The target was a bacterial M67 family peptidase.

Target sequence: MPDALWLSPAHLDAIIEHARIHKPLEACGILAGDGEGRVREVFLMDNAEHSPTLYMMDSREQFRVFDEIDREGLELVAIFHSHPHSPAVPSPRDCELAFYPDALYLIVSLMDEQPDCHAYRIVDNQVEEAEIVVTGEDELP

Starting minibinder sequence: MSREEIMEIVEFFVELIEALKKEAPHMTEEDKKEEIEEIKEISRRYREKTNDSFEKRLFALMFANLVRVLLRQ

Predicted complex (target, then binder):
């Protein structure tokens, strides 16, 4: 089981831009890919909560996105959200909301001018950091 | 389950979310904590019993949305 999240520079740029566009609100979305933790698609989603400290993805949109992931033969790799005003560390609330232990949780902090990204595995309120590996699309399967 | 059956459950969750948004302002913090723990346990039990990865992923996130409503208050 890979302990890393692999994504392209383009994937990461899209995620960061999505977070910047929504600041000061939390941004969110879903990363799909293979069973090796390699991201193939980024689903940028609206935050139905409209909040700087909490995100919610619309349930109908969740269904649509997971149906698309399934049709493409992909898997859920990660769920991402942004912290517009706090570090890229899971809050107690983030831990309570980590209902799918098989996914990684990618947090993008915009607290400082330079975006800070960290990935985590969260199981039963236990947090372990995963590596983020940014590679060119040619090196992804 | 079929996609049609799953869509019906999604619509039911949408109704639950809306109902919970109306109820949550009238709940005590203790009531909210108890409900959150109940939702977490239901989600865990479903995840352990279900072999379908699509259902696992979707329902986990829908249960999380119920908790999000309670955490807002």
């Amino acid at each position: 089981m890979p302990d890393a999240l692999w994504l392209s520079p383009a994937h990461l740029d899209a995620i960061i831009e999505h977070a910047r566009i929504h600041k000061p609100l939390e941004a969110c979305g879903i990363l799909a890919g293979d069973g090796e933790g390699r991201v193939r698609e980024v689903f940028l989603m609206d935050n139905a909560e409209h909040s700087p400290t909490l995100y919610m993805m619309d349930s109908r949109e969740q269904f649509r996105v997971f149906d698309e992931i399934d049709r493409e033969g992909l898997e859920l790799v990660a769920i991402f959200h942004s912290h517009p005003h706090s570090p890229a560390v899971p809050s107690p609330r983030d831990c309570e909301l980590a209902f799918y232990p098989d996914a990684l949780y990618l947090i993008v902090s915009l607290m400082d001018e330079q975006p800070d990204c960290h990935a985590y595995r969260i199981v039963d309120n236990q947090v372990e950091e995963a590596e983020i590996v940014v590679t060119g699309e040619d090196e992804l399967p | 389950m079929s996609r049609e059956e799953i869509m019906e459950i999604v619509e039911f969750f949408v109704e639950l979310i809306e109902a919970l948004k109306k109820e949550a302002p009238h709940m005590t913090e203790e009531d909210k904590k108890e409900e959150i723990e109940e939702i977490k346990e239901i989600s865990r039990r479903y995840r352990e019993k279900t072999n379908d990865s699509f259902e696992k992923r979707l329902f986990a996130l829908m249960f999380a949305n119920l908790v999000r409503v309670l955490l807002r208050q």

All structures and binding outcomes here were computed, and none was tested by experiment.

## Design 1: N65Y/R68Y

According to the prediction, the N65Y/R68Y variant bound worse than the starting baseline, and it was dropped. Binder N65 had hydrogen-bonded to target S59 and the M57 backbone, and binder R68 to the side chain and backbone of target Y55. Both tyrosines still touched target M56, but those bonds vanished. A new hydrogen bond from Y68 to target E49 apparently did not compensate.

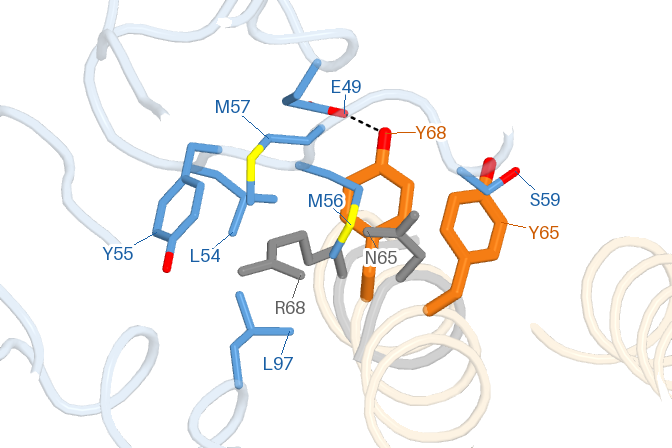
N65Y/R68Y near target Y55, M56, M57 and S59, with old side chains gray, new ones orange and target residues blue. Each close-up shows one of several predicted models, with close polar atoms joined by dashes; the discussion ignores those that don't recur across predictions.

## Design 2: A60I/A64E

A60I/A64E was likely on par with the baseline and was not kept. Binder I60 lay against target F99 and Y100, as the alanine had, while E64 stayed on target F99 and also reached L97. Both positions seemed to have room for larger side chains.

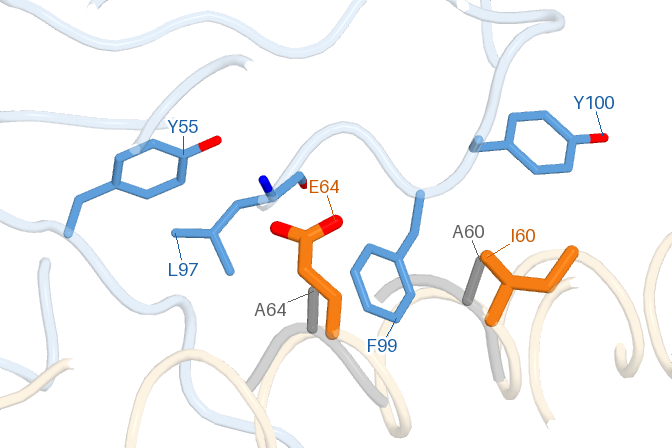
A60I/A64E beside target L97, F99 and Y100.

## Design 3: R57I/V69I

R57I/V69I pushed predicted binding upward and became the baseline. Binder I57 kept the arginine's contacts with target F66, L76 and Y100, a largely nonpolar patch that plausibly suited a hydrocarbon better than a charge. Binder I69 settled against target M56, which valine had only grazed. Either mutation could have supplied the gain.

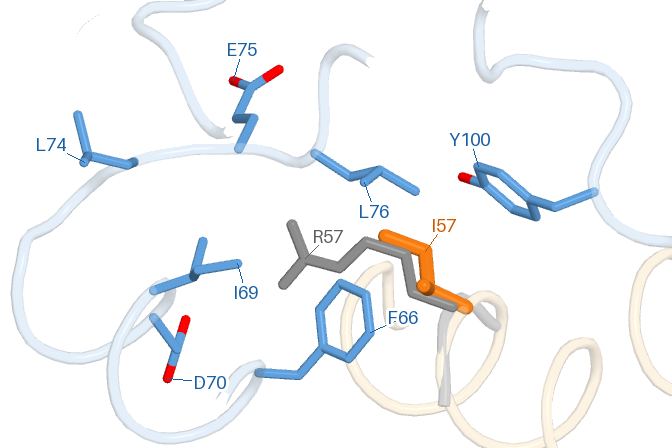
R57I among target F66, L76 and Y100.

## Design 4: I36W/L58D

The modelled interface for I36W/L58D was far worse than the baseline's, and the pair was discarded. Binder L58 had rested on target Q62 and F63, whereas aspartate met F66 instead. Taking a carboxylate out of water to sit among aromatic rings was probably costly. Binder W36 also lost most of the isoleucine's contact with target E96.

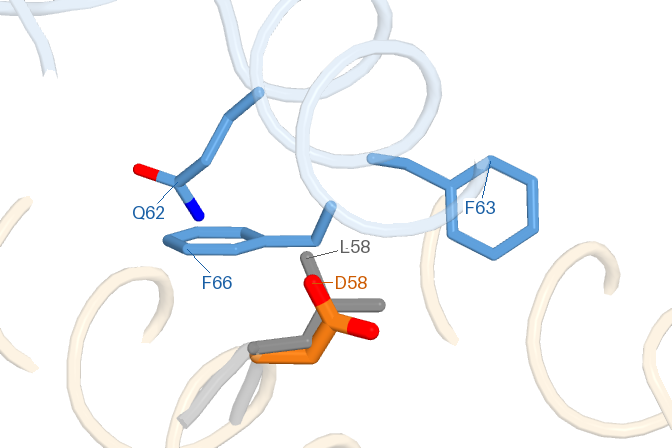
L58D beside target Q62, F63 and F66.

## Design 5: M7I/R68Y

Compared with the baseline, M7I/R68Y showed a large loss of predicted affinity and was rejected. Binder I7 no longer reached target F63. Binder Y68 again exchanged the hydrogen bonds to target Y55 for one to E49, and it left L97. Tyrosine at 68 had now featured in two losses, suggesting a poor fit, though neither design isolated it.

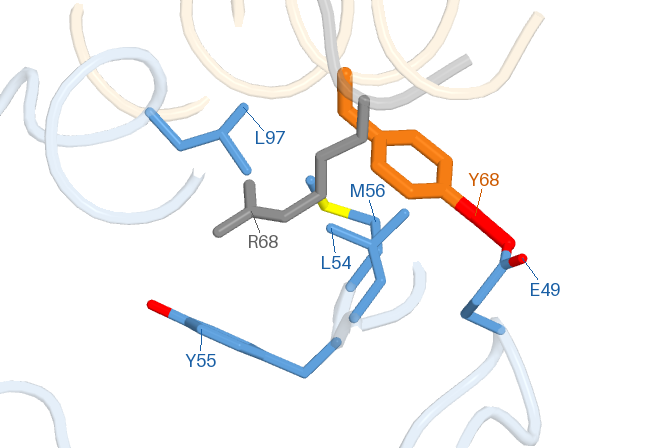
R68Y with target E49, L54, Y55, M56 and L97.

## Design 6: M7F/E37Q

The M7F/E37Q variant was predicted to bind no differently from the baseline, which stayed. Binder F7 took over the methionine's contact with target F63. E37Q removed a negative charge near target E96, but easing that repulsion brought no evident benefit in this pair.

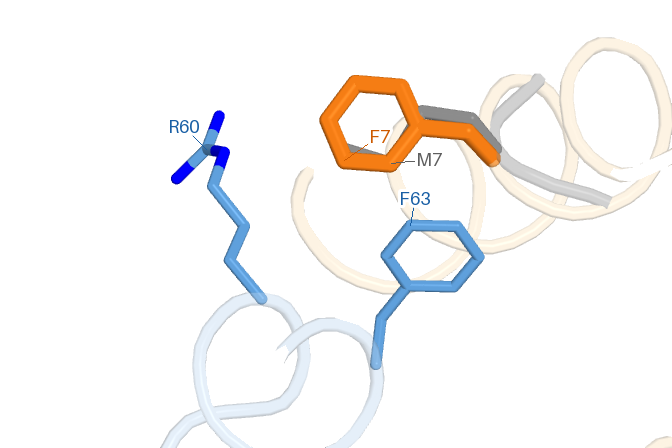
M7F next to target R60 and F63.

## Design 7: R47Q/E55D

R47Q/E55D likely made an equivalent binder, so the baseline stood. Binder Q47 gave up the arginine's packing against target Y100 and P101 but preserved the hydrogen bond to the F99 backbone, for which a neutral donor seemed sufficient. Binder position 55 had no lasting contact with the target in either form.

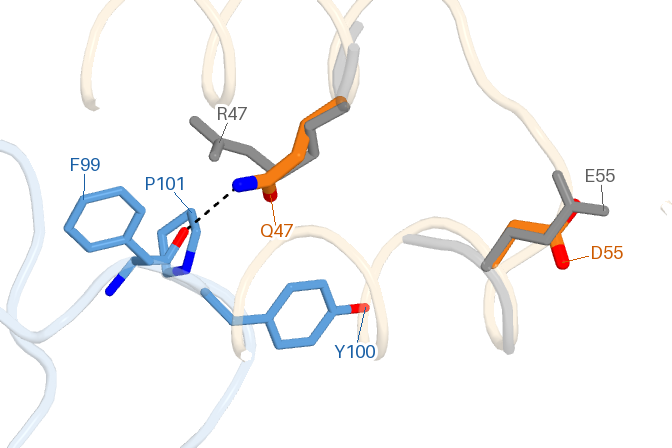
R47Q/E55D with target F99, Y100 and P101.

## Design 8: I6L/A60V

I6L/A60V left predicted binding about where the baseline had it and was not adopted. Binder L6 still touched target F63, and V60 still touched target F99 and Y100. These aromatic surfaces appeared to tolerate modest changes in the shape of a nonpolar partner.

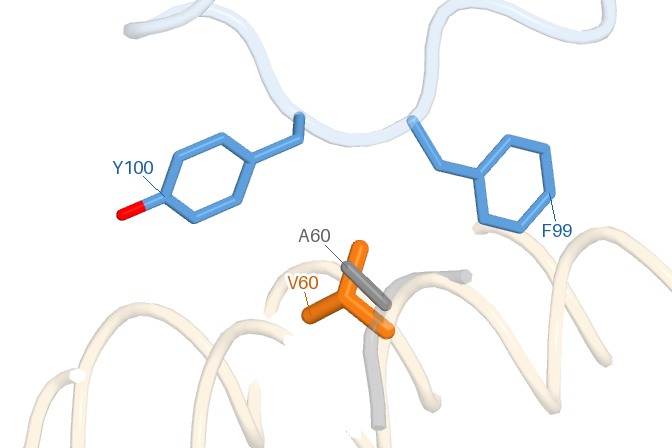
A60V against target F99 and Y100.

## Design 9: I17P/L71K

The predicted interface for I17P/L71K was far poorer than the baseline's, and neither mutation survived. Binder I17 had touched target M56, and L71 had lain against target R93 and L97. The variant could not be placed reliably on the target, so there were no new contacts to interpret. Proline may have disrupted the first helix, and lysine may have spoiled a hydrophobic contact.

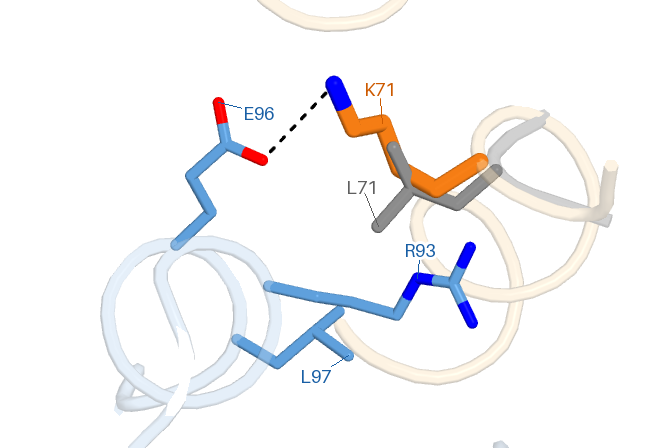
L71K near target R93, E96 and L97.

## Design 10: M7Q/S43A

Relative to the baseline, M7Q/S43A showed essentially no change in predicted affinity and was set aside. Binder Q7 remained against target F63, and A43 against target F99. Neither the methionine's nonpolar tip nor the serine's hydroxyl appeared essential.

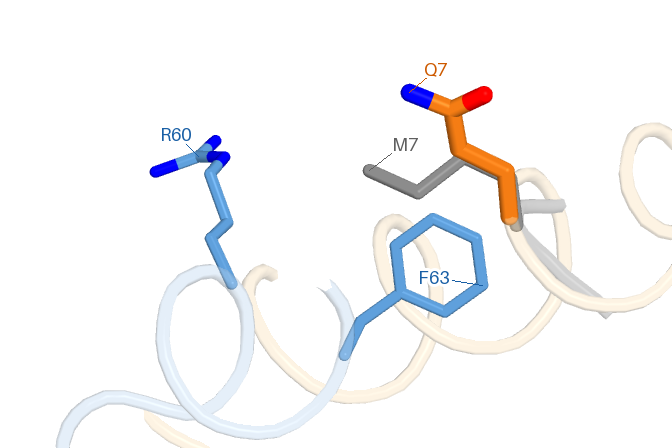
M7Q beside target R60 and F63.

## Design 11: A64Q/R68V

According to the prediction, A64Q/R68V bound better than the baseline and replaced it. Binder Q64 added target L97 to the alanine's contact with F99. Binder V68 gave up the hydrogen bonds to target Y55, kept M56 and L97, and met E49. Those bonds therefore seemed dispensable. A compact nonpolar residue may have suited this spot, though the two mutations were not separated.

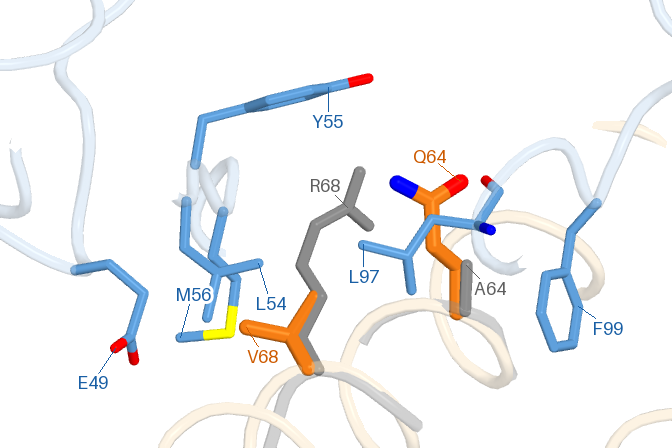
A64Q/R68V among target E49, Y55, M56, L97 and F99.

## Design 12: M7R/I57R

M7R/I57R likely made a poorer binder than the new baseline and was dropped. Binder R7 still touched target F63, while R57 kept target F66 and L76 and formed a backbone hydrogen bond with Y100. The loss was consistent with design 3 in suggesting that this patch preferred isoleucine, although the added charge at binder position 7 could also have contributed.

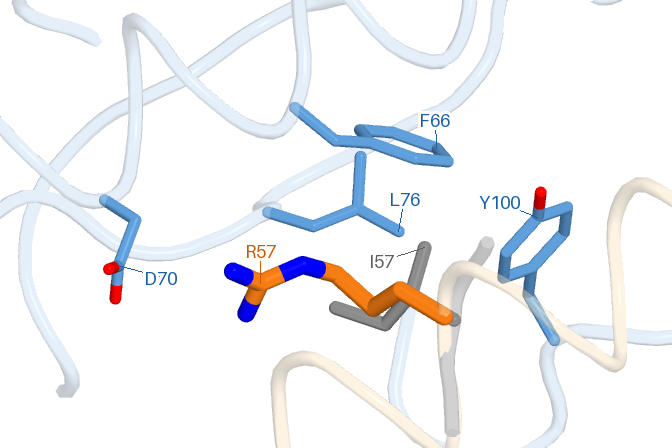
I57R with target F66, D70, L76 and Y100.

## Design 13: A60V/M62I

A60V/M62I moved predicted binding neither up nor down, leaving the baseline in place. Binder V60 retained target F99 and Y100, and I62 retained target S59. As in designs 2 and 8, a larger residue at binder position 60 found no new partner.

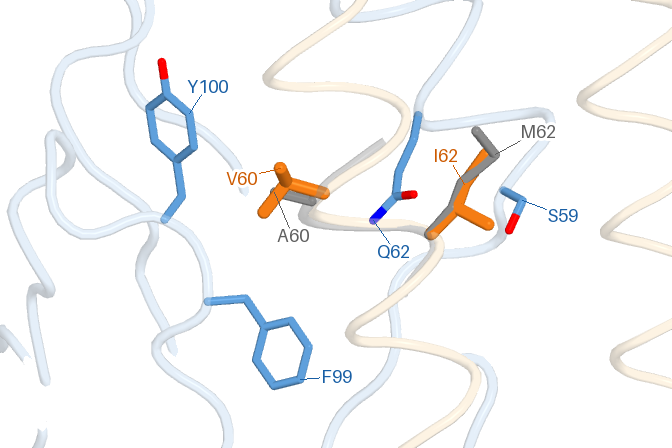
A60V/M62I near target S59, Q62, F99 and Y100.

## Design 14: K40D/F54Y

The computed interface for K40D/F54Y fell far below the baseline's, and the pair was rejected. Binder K40 had formed a salt bridge with target E96 and leaned on F99. The shorter, negative aspartate lost the bridge and scarcely reached F99. Binder Y54 kept target F66 and D67 but traded F63 for D70. Lost charge pairing and altered aromatic packing were both plausible causes.

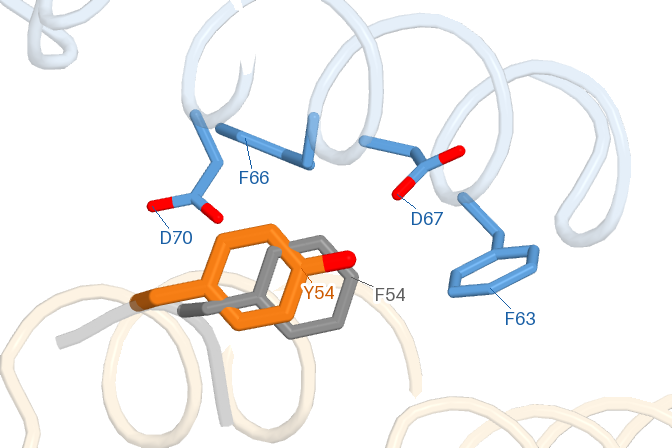
F54Y against target F63, F66, D67 and D70.

## Design 15: I17F/L61Y

Against the baseline, I17F/L61Y showed a steep loss of predicted affinity and was discarded. Binder F17 reached target M56, where isoleucine had only brushed S59, and Y61 added target I79 to the leucine's Q62 and F66. However, binder N65 lost its hydrogen bond to the target M57 backbone, and V10 left target R60 and F63. The bulkier rings may have pried neighboring contacts apart.

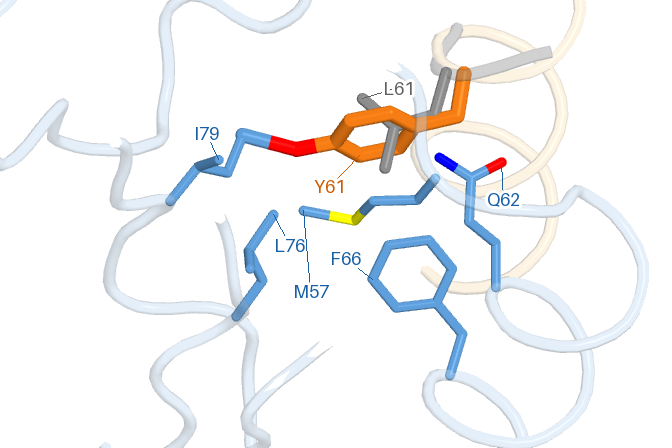
L61Y among target M57, Q62, F66 and I79.

## Design 16: F54R/L71P

The F54R/L71P variant was predicted to bind far worse than the baseline, which was retained. Binder R54 gained a salt bridge to target D70 but lost the phenylalanine's contacts with F63 and D67. Binder P71 lost the backbone hydrogen bond to target R93 and the packing against L97, and may have distorted the end of its helix. The new charge pair apparently could not offset these changes.

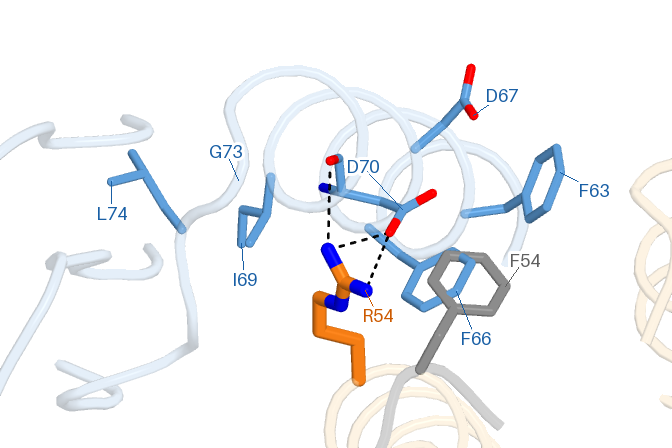
F54R beside target F63, F66, D67 and D70.

## The final design

The best was design 11, which carried R57I/A64Q/R68V/V69I. It was predicted to bind far better than the start, with a confidently modelled interface.

Final sequence: MSREEIMEIVEFFVELIEALKKEAPHMTEEDKKEEIEEIKEISRRYREKTNDSFEKILFALMFQNLVVILLRQ

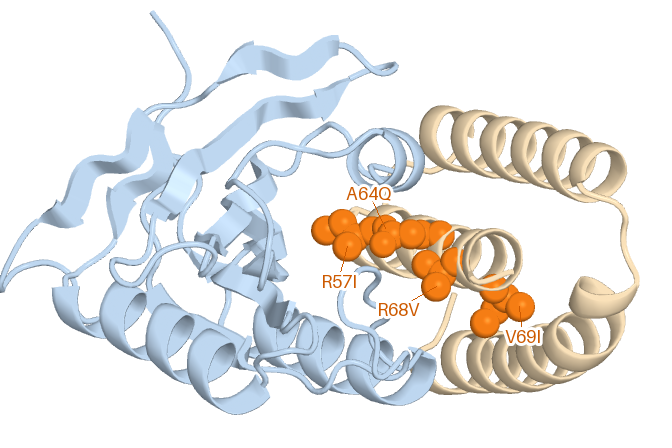
The final complex, with the target pale blue, the binder pale orange and the side chains of R57I/A64Q/R68V/V69I as orange spheres.

## What the predictions favored

The binder's third helix carried most of the interface. The predictions favored nonpolar F54, I57, L58 and L61 over the target patch around F63, F66 and L76, and aliphatic V68, I69 and L71 around target M56 and L97. Between them, binder Q64 spanned target L97 and F99, while N65 hydrogen-bonded to target S59 and the M57 backbone. The best design also kept complementary charges: binder R3 with target D67 and D70, E11 with target R60, K40 with target E96, and R72 with target E49. Of these, only K40 was varied.

Binder positions 6, 37, 43, 47, 55, 60 and 62 accepted the substitutions tried without predicted gain, and position 7 accepted phenylalanine or glutamine. Because mutations came in pairs, individual blame remained an inference. With that caveat, the predictions argued against charges at binder positions 54, 57 and 58, an acid at 40, tyrosine at 54, 61, 65 or 68, and proline within the helices.